# A helical minibinder against a Dictyostelia A/B barrel protein

The starting design is a 65-residue minibinder that lays its first two helices against the stress-response A/B barrel domain-containing protein from Dictyostelia. All structures and outcomes described here come from computation, not from experiment.

Target sequence: MSEQSLEHILFMQIKEDTSDTDIKRLTDCMEELKQLPGVLNISFGRNFSDRSGGYNWGYRVLFEKKSDLDFYGPHPIHEKLKAILNEVKSGPPLVCDYLVPKFPFNKY

Starting binder sequence: SEEEFYERALARVRRILAELAAGGGLSAEQRREHLDTIESFARWMEKAAKEFPRIAEEARRMLAQ

Backbone model:
Amino acid sequence: MSEQSLEHILFMQIKEDTSDTDIKRLTDCMEELKQLPGVLNISFGRNFSDRSGGYNWGYRVLFEKKSDLDFYGPHPIHEKLKAILNEVKSGPPLVCDYLVPKFPFNKY
Amino acid sequence: SEEEFYERALARVRRILAELAAGGGLSAEQRREHLDTIESFARWMEKAAKEFPRIAEEARRMLAQ
């Protein structure tokens, strides 16, 4: 447990007519989330695979420890992210959580 | 509010410490999970120290026990 990090990955369904302004609201919030303890990296981007299954965006948070997710989840900045997502989502996400070794992946 | 978030985090860890102090009824896995939570909490409270020094100081006293 203490030697592993957490990959927290979401495949998101976001309305196709979502404005660039609303996408920026999401990414600005994600920049705030990057500053929280235990958040090693966040990425967010369009899923351009022709095997996307209708999940048009990917979201990834790498946490230093699994337990960091428990503090991230109820944090007010994360609640703000969820509120914006509720405005623009077209359906529920798929969530993929799995543990990875800290060395060497967590140094990058 | 972020202050309320840290107050709730403090309350949660106080309960975890009480469970650990009770000494029985926890599996090795449950004990590991509790210790991991305490470690994350310590890192989160270090970030809180500038903005919420009272909460951070109470956290330090609690963890020192």

The interface centres on target F71, which is surrounded by binder F5 and A9 from helix 1 and T37, S40, F41 and W44 from helix 2. Binder F5 also reaches target P74, H75 and P76, while binder W44 and K47 meet the target loop around P37. Salt bridges border this core: binder R12 pairs with target D70, binder D36 and E39 with target K65, and binder R43 with target E64 and D68.

Each variant makes one edit to the baseline, the best design so far, which is initially the starting design.

## The core around target F71

F5V, in helix 1, gives a large predicted loss. The phenylalanine rests against target F71, P74, H75 and P76, whereas the valine variant cannot be placed on the target with confidence. Valine is probably too short to cover this patch of rings, and the baseline keeps F5.

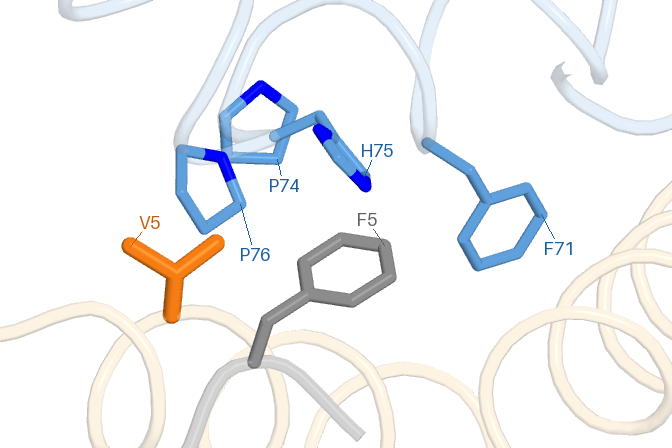
F5V beside target F71, P74, H75 and P76, with the old side chain in gray, the new one in orange and target residues in blue. Throughout, dashed lines are the polar contacts of just the one model drawn; some don't hold up in repeat predictions, and the text doesn't count them.

S40H, in helix 2, ranks far lower than the baseline. The serine hydrogen-bonds to target S67 and D68 and sits close against F71. With histidine, no reliable binding arrangement emerges, which suggests that the ring needs more room than the site offers.

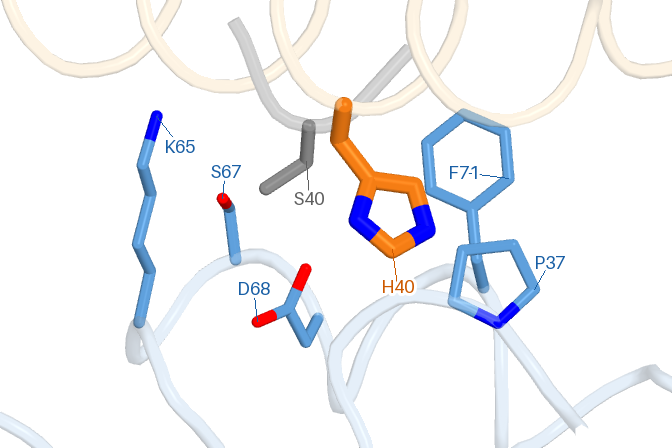
S40H with target P37, K65, S67, D68 and F71.

S40Y is a much poorer predicted binder. Tyrosine has a hydroxyl, as serine does, but the model finds no dependable complex. At the far end of a large ring, that hydroxyl is unlikely to reproduce serine's bonds to target S67 and D68. Serine stays.

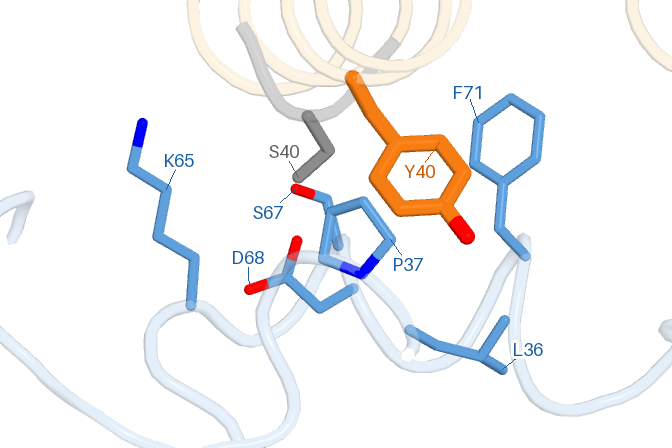
S40Y with target L36, P37, K65, S67, D68 and F71.

## The target's P37 loop and the binder's third helix

K47M, in helix 2, ranks about level with the baseline. Lysine touches target P37 and hydrogen-bonds to the backbone of Q35; methionine gives up that bond and lies against both L36 and P37. Elsewhere, binder D36 loses its packing and salt bridge with target K65, and binder W44 loses contact with target Y72. The added nonpolar contact may roughly offset these losses, and the edit is not kept.

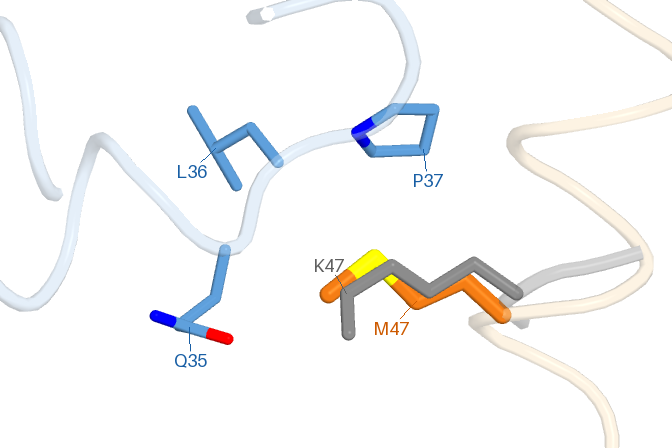
K47M with target Q35, L36 and P37.

M62Y, in helix 3, leaves predicted binding essentially unchanged. Neither side chain makes lasting contact with the target, so the new ring has no evident partner. Binder W44 again loses contact with target Y72, apparently at little cost. The baseline retains M62.

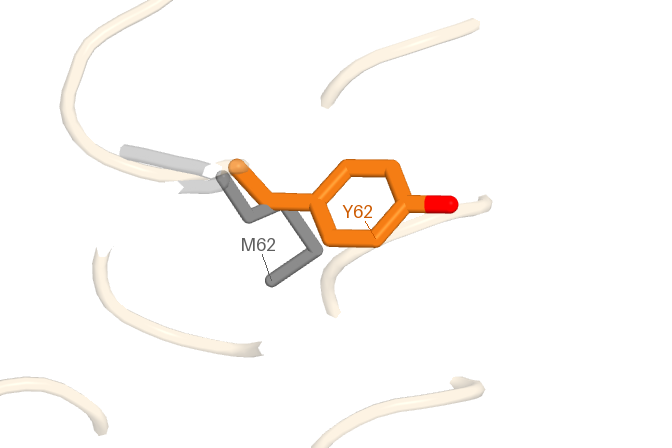
M62Y, with no target residue near enough to be drawn.

## Where helices 1 and 2 meet target F71

F41V, in helix 2, is predicted to bind far more weakly. Binder F41 packs against target F71, and with valine in its place the binder has no well-defined position on the target. The smaller side chain probably leaves a gap in the hydrophobic core, so F41 stays.

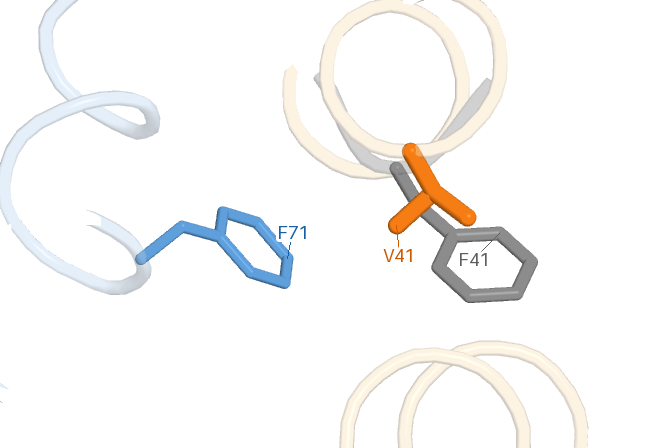
F41V beside target F71.

F5Y brings a predicted gain and becomes the baseline. Tyrosine keeps the contacts with target P74, H75 and P76, but exchanges packing against F71 for a hydrogen bond to its backbone. The likely benefit is that a ring of nearly the same shape now carries a hydroxyl within reach of a polar partner.

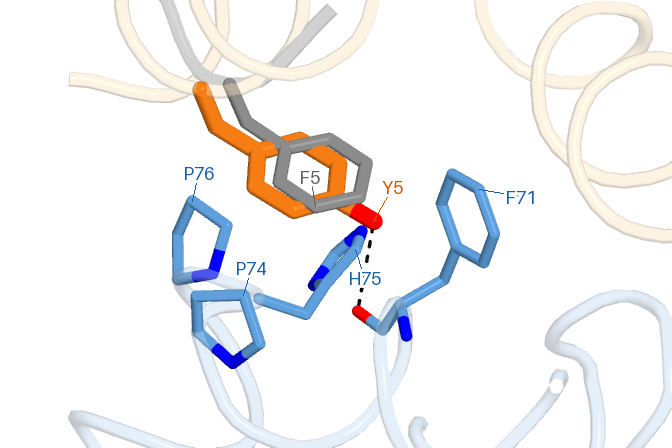
F5Y with target F71, P74, H75 and P76.

A9L, in helix 1, ranks lower than this new baseline and is dropped. Alanine and leucine both touch target F71, so the contacts alone do not explain the loss. Leucine reaches no additional target residue, and its bulk may crowd the core.

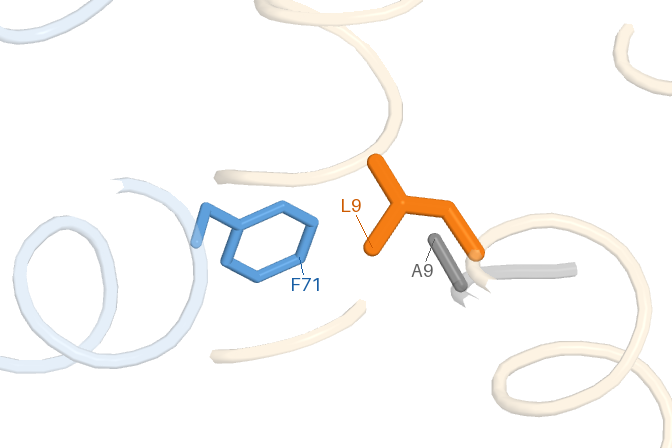
A9L beside target F71.

Y5W produces a large predicted loss. Locally, tryptophan looks satisfactory: it keeps the hydrogen bond to the target F71 backbone and the contacts with P74, H75 and P76, and it also packs against F71. On the neighbouring helix, however, binder W44 loses its hydrogen bonds to target D68 and the P37 backbone, along with its contact with Y72. The larger ring may shift how the whole binder sits, which is why contacts away from an edit deserve a look. Y5 remains.

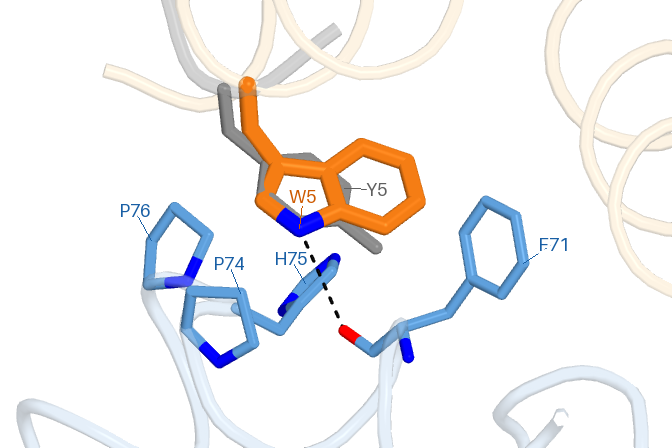
Y5W with target F71, P74, H75 and P76.

## The margins of the interface

S1F, at the binder's N terminus, ranks far lower and is discarded. The serine only grazes target P76, yet the phenylalanine variant yields no trustworthy model of the complex. Losing so faint a contact does not account for so large an effect.

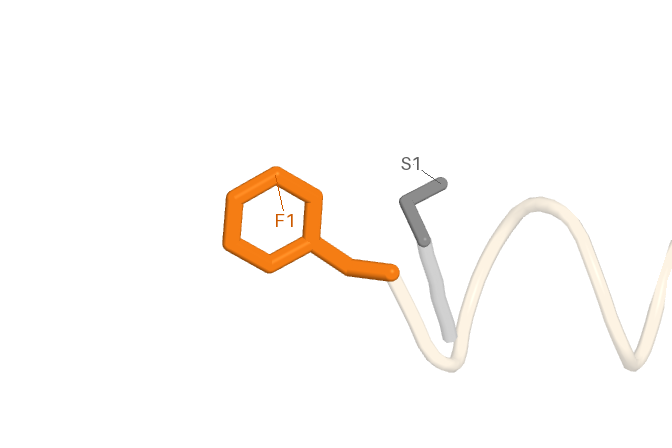
S1F, with no target residue close enough to be shown.

R32Q, early in helix 2, is a better predicted binder and joins F5Y in the baseline. Neither arginine nor glutamine engages the target consistently, so the contacts offer no explanation. Removing a positive charge might improve the local electrostatics of the helix, but that is conjecture.

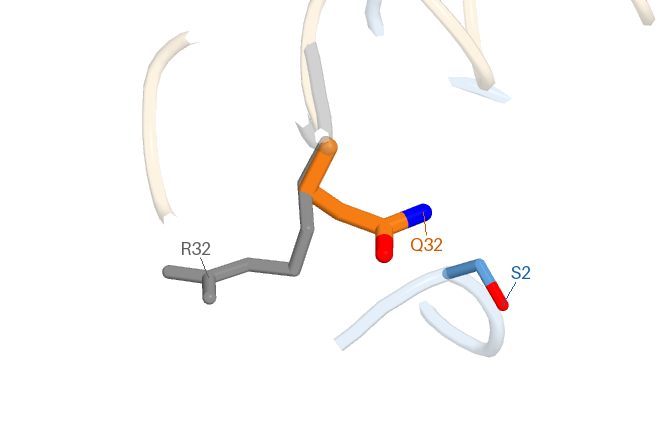
R32Q with target S2.

## The middle of helix 2

F41L makes a much poorer predicted binder, and phenylalanine is retained. Leucine still touches target F71, so the partner is the same. Taken with F41V, this suggests that hydrophobicity alone is insufficient here, and that the size or flat aromatic face of phenylalanine matters.

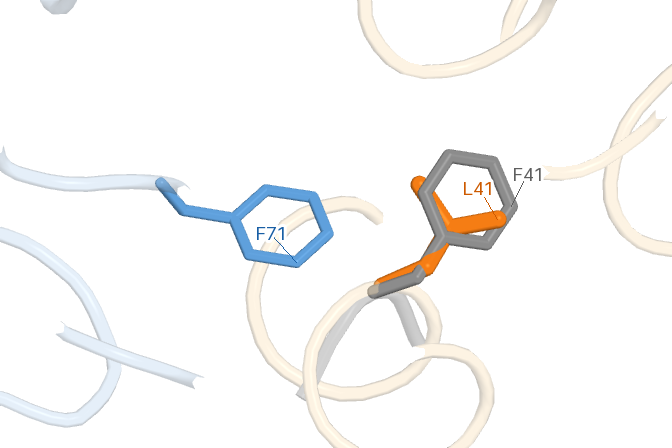
F41L beside target F71.

With S40Q, the design is predicted to bind far more weakly. In the current baseline, the serine nestles against target S67, D68 and F71, hydrogen-bonding to the first two and also to the D68 backbone. Glutamine can form hydrogen bonds too, but this variant settles into no convincing placement and is set aside. Like histidine and tyrosine, glutamine is probably too long for the space.

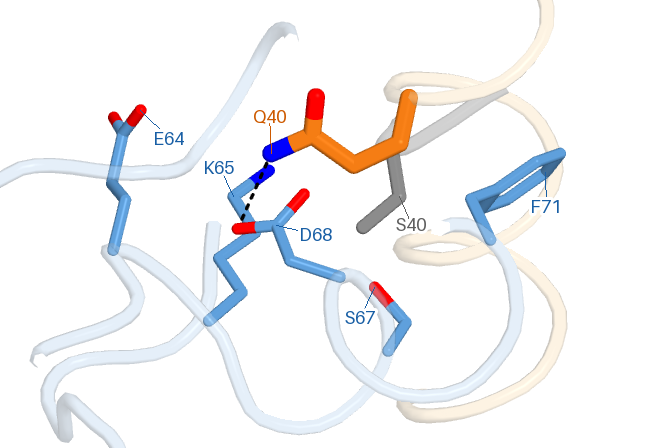
S40Q with target E64, K65, S67, D68 and F71.

S40T ranks far higher and is carried into the baseline. Threonine keeps the hydrogen bond to target S67 and the packing against S67, D68 and F71, while giving up the hydrogen bonds to D68. Binder D36 also loses a backbone hydrogen bond with target S67, and binder E39 no longer packs against target K65.

The predicted gain therefore comes despite lost polar contacts. Plausibly, threonine's extra methyl group fills a small space near target F71 without the reach of histidine, tyrosine or glutamine. A position that rejects long side chains can still reward a small addition.

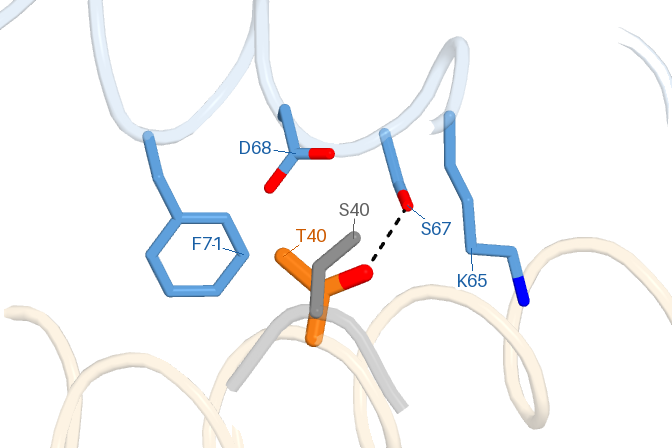
S40T with target K65, S67, D68 and F71.

## The aromatic residues beside target H75

W44F, in helix 2, results in a predicted loss. Phenylalanine still touches target L36, P37, F71 and H75, but misses Y72 and forms neither of tryptophan's hydrogen bonds, to D68 and the P37 backbone. Binder E2 moves from target H75 to P76, and binder D36 trades its salt bridge to target K65 for backbone hydrogen bonds with K65 and S67. Tryptophan stays, and it probably suits this site because it combines a broad ring with a hydrogen-bond donor.

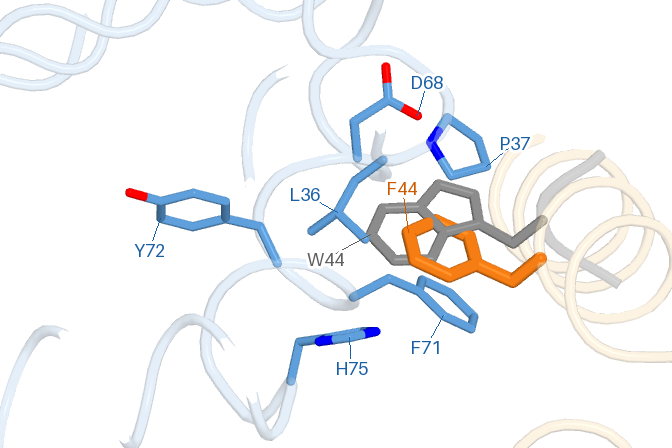
W44F with target L36, P37, D68, F71, Y72 and H75.

Y5T ranks far lower and is not adopted. Tyrosine spans target P74, H75 and P76 and bonds to the F71 backbone, whereas the threonine variant cannot be positioned reliably. As with valine, a short branched side chain seems unable to cover this patch, even with a hydroxyl.

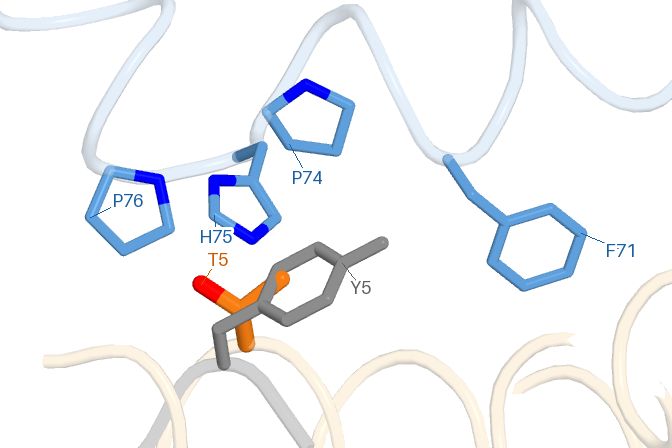
Y5T with target F71, P74, H75 and P76.

## What this target wants from a binder

The best design overall is F5Y+R32Q+S40T. It ranks far higher than the starting design, and its interface is predicted with confidence.

Final binder sequence: SEEEYYERALARVRRILAELAAGGGLSAEQRQEHLDTIETFARWMEKAAKEFPRIAEEARRMLAQ

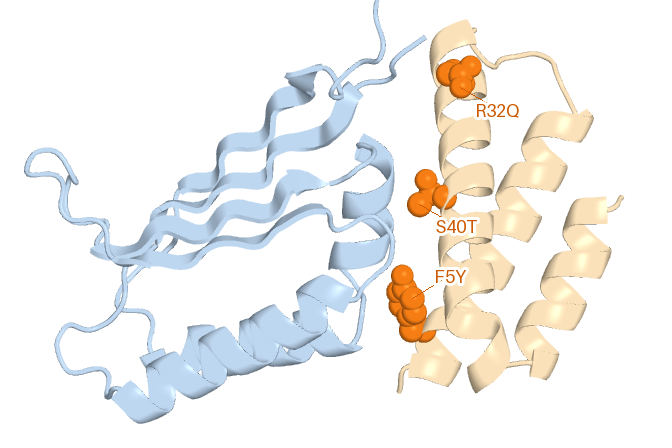
The final complex, with the target in pale blue, the binder in pale orange and the side chains that differ from the start as orange spheres.

The predictions favor a closely fitted core around target F71, carried by binder positions 5, 40, 41 and 44. Position 5 does best with tyrosine, which covers target P74 to P76 and bonds to the F71 backbone. Position 40 calls for a short side chain with a hydroxyl, preferably threonine. Position 41 prefers phenylalanine, and position 44 prefers tryptophan, which links the target's P37 loop to the helix bearing D68 and F71.

Around that core, binder D36 and E39 pair with target K65, and binder R43 with target E64 and D68, although no variant edits these positions. Glutamine is favored over arginine at binder position 32 for unclear reasons, while positions 47 and 62 tolerate the replacements tried.

In the binder, the predictions argue against short side chains or tryptophan at position 5, long or bulky ones at 40, aliphatic ones at 41, leucine at 9, and phenylalanine at 1 or 44. In the core, they favor matching each side chain's size and shape to its site over simply adding bulk or hydrogen bonds.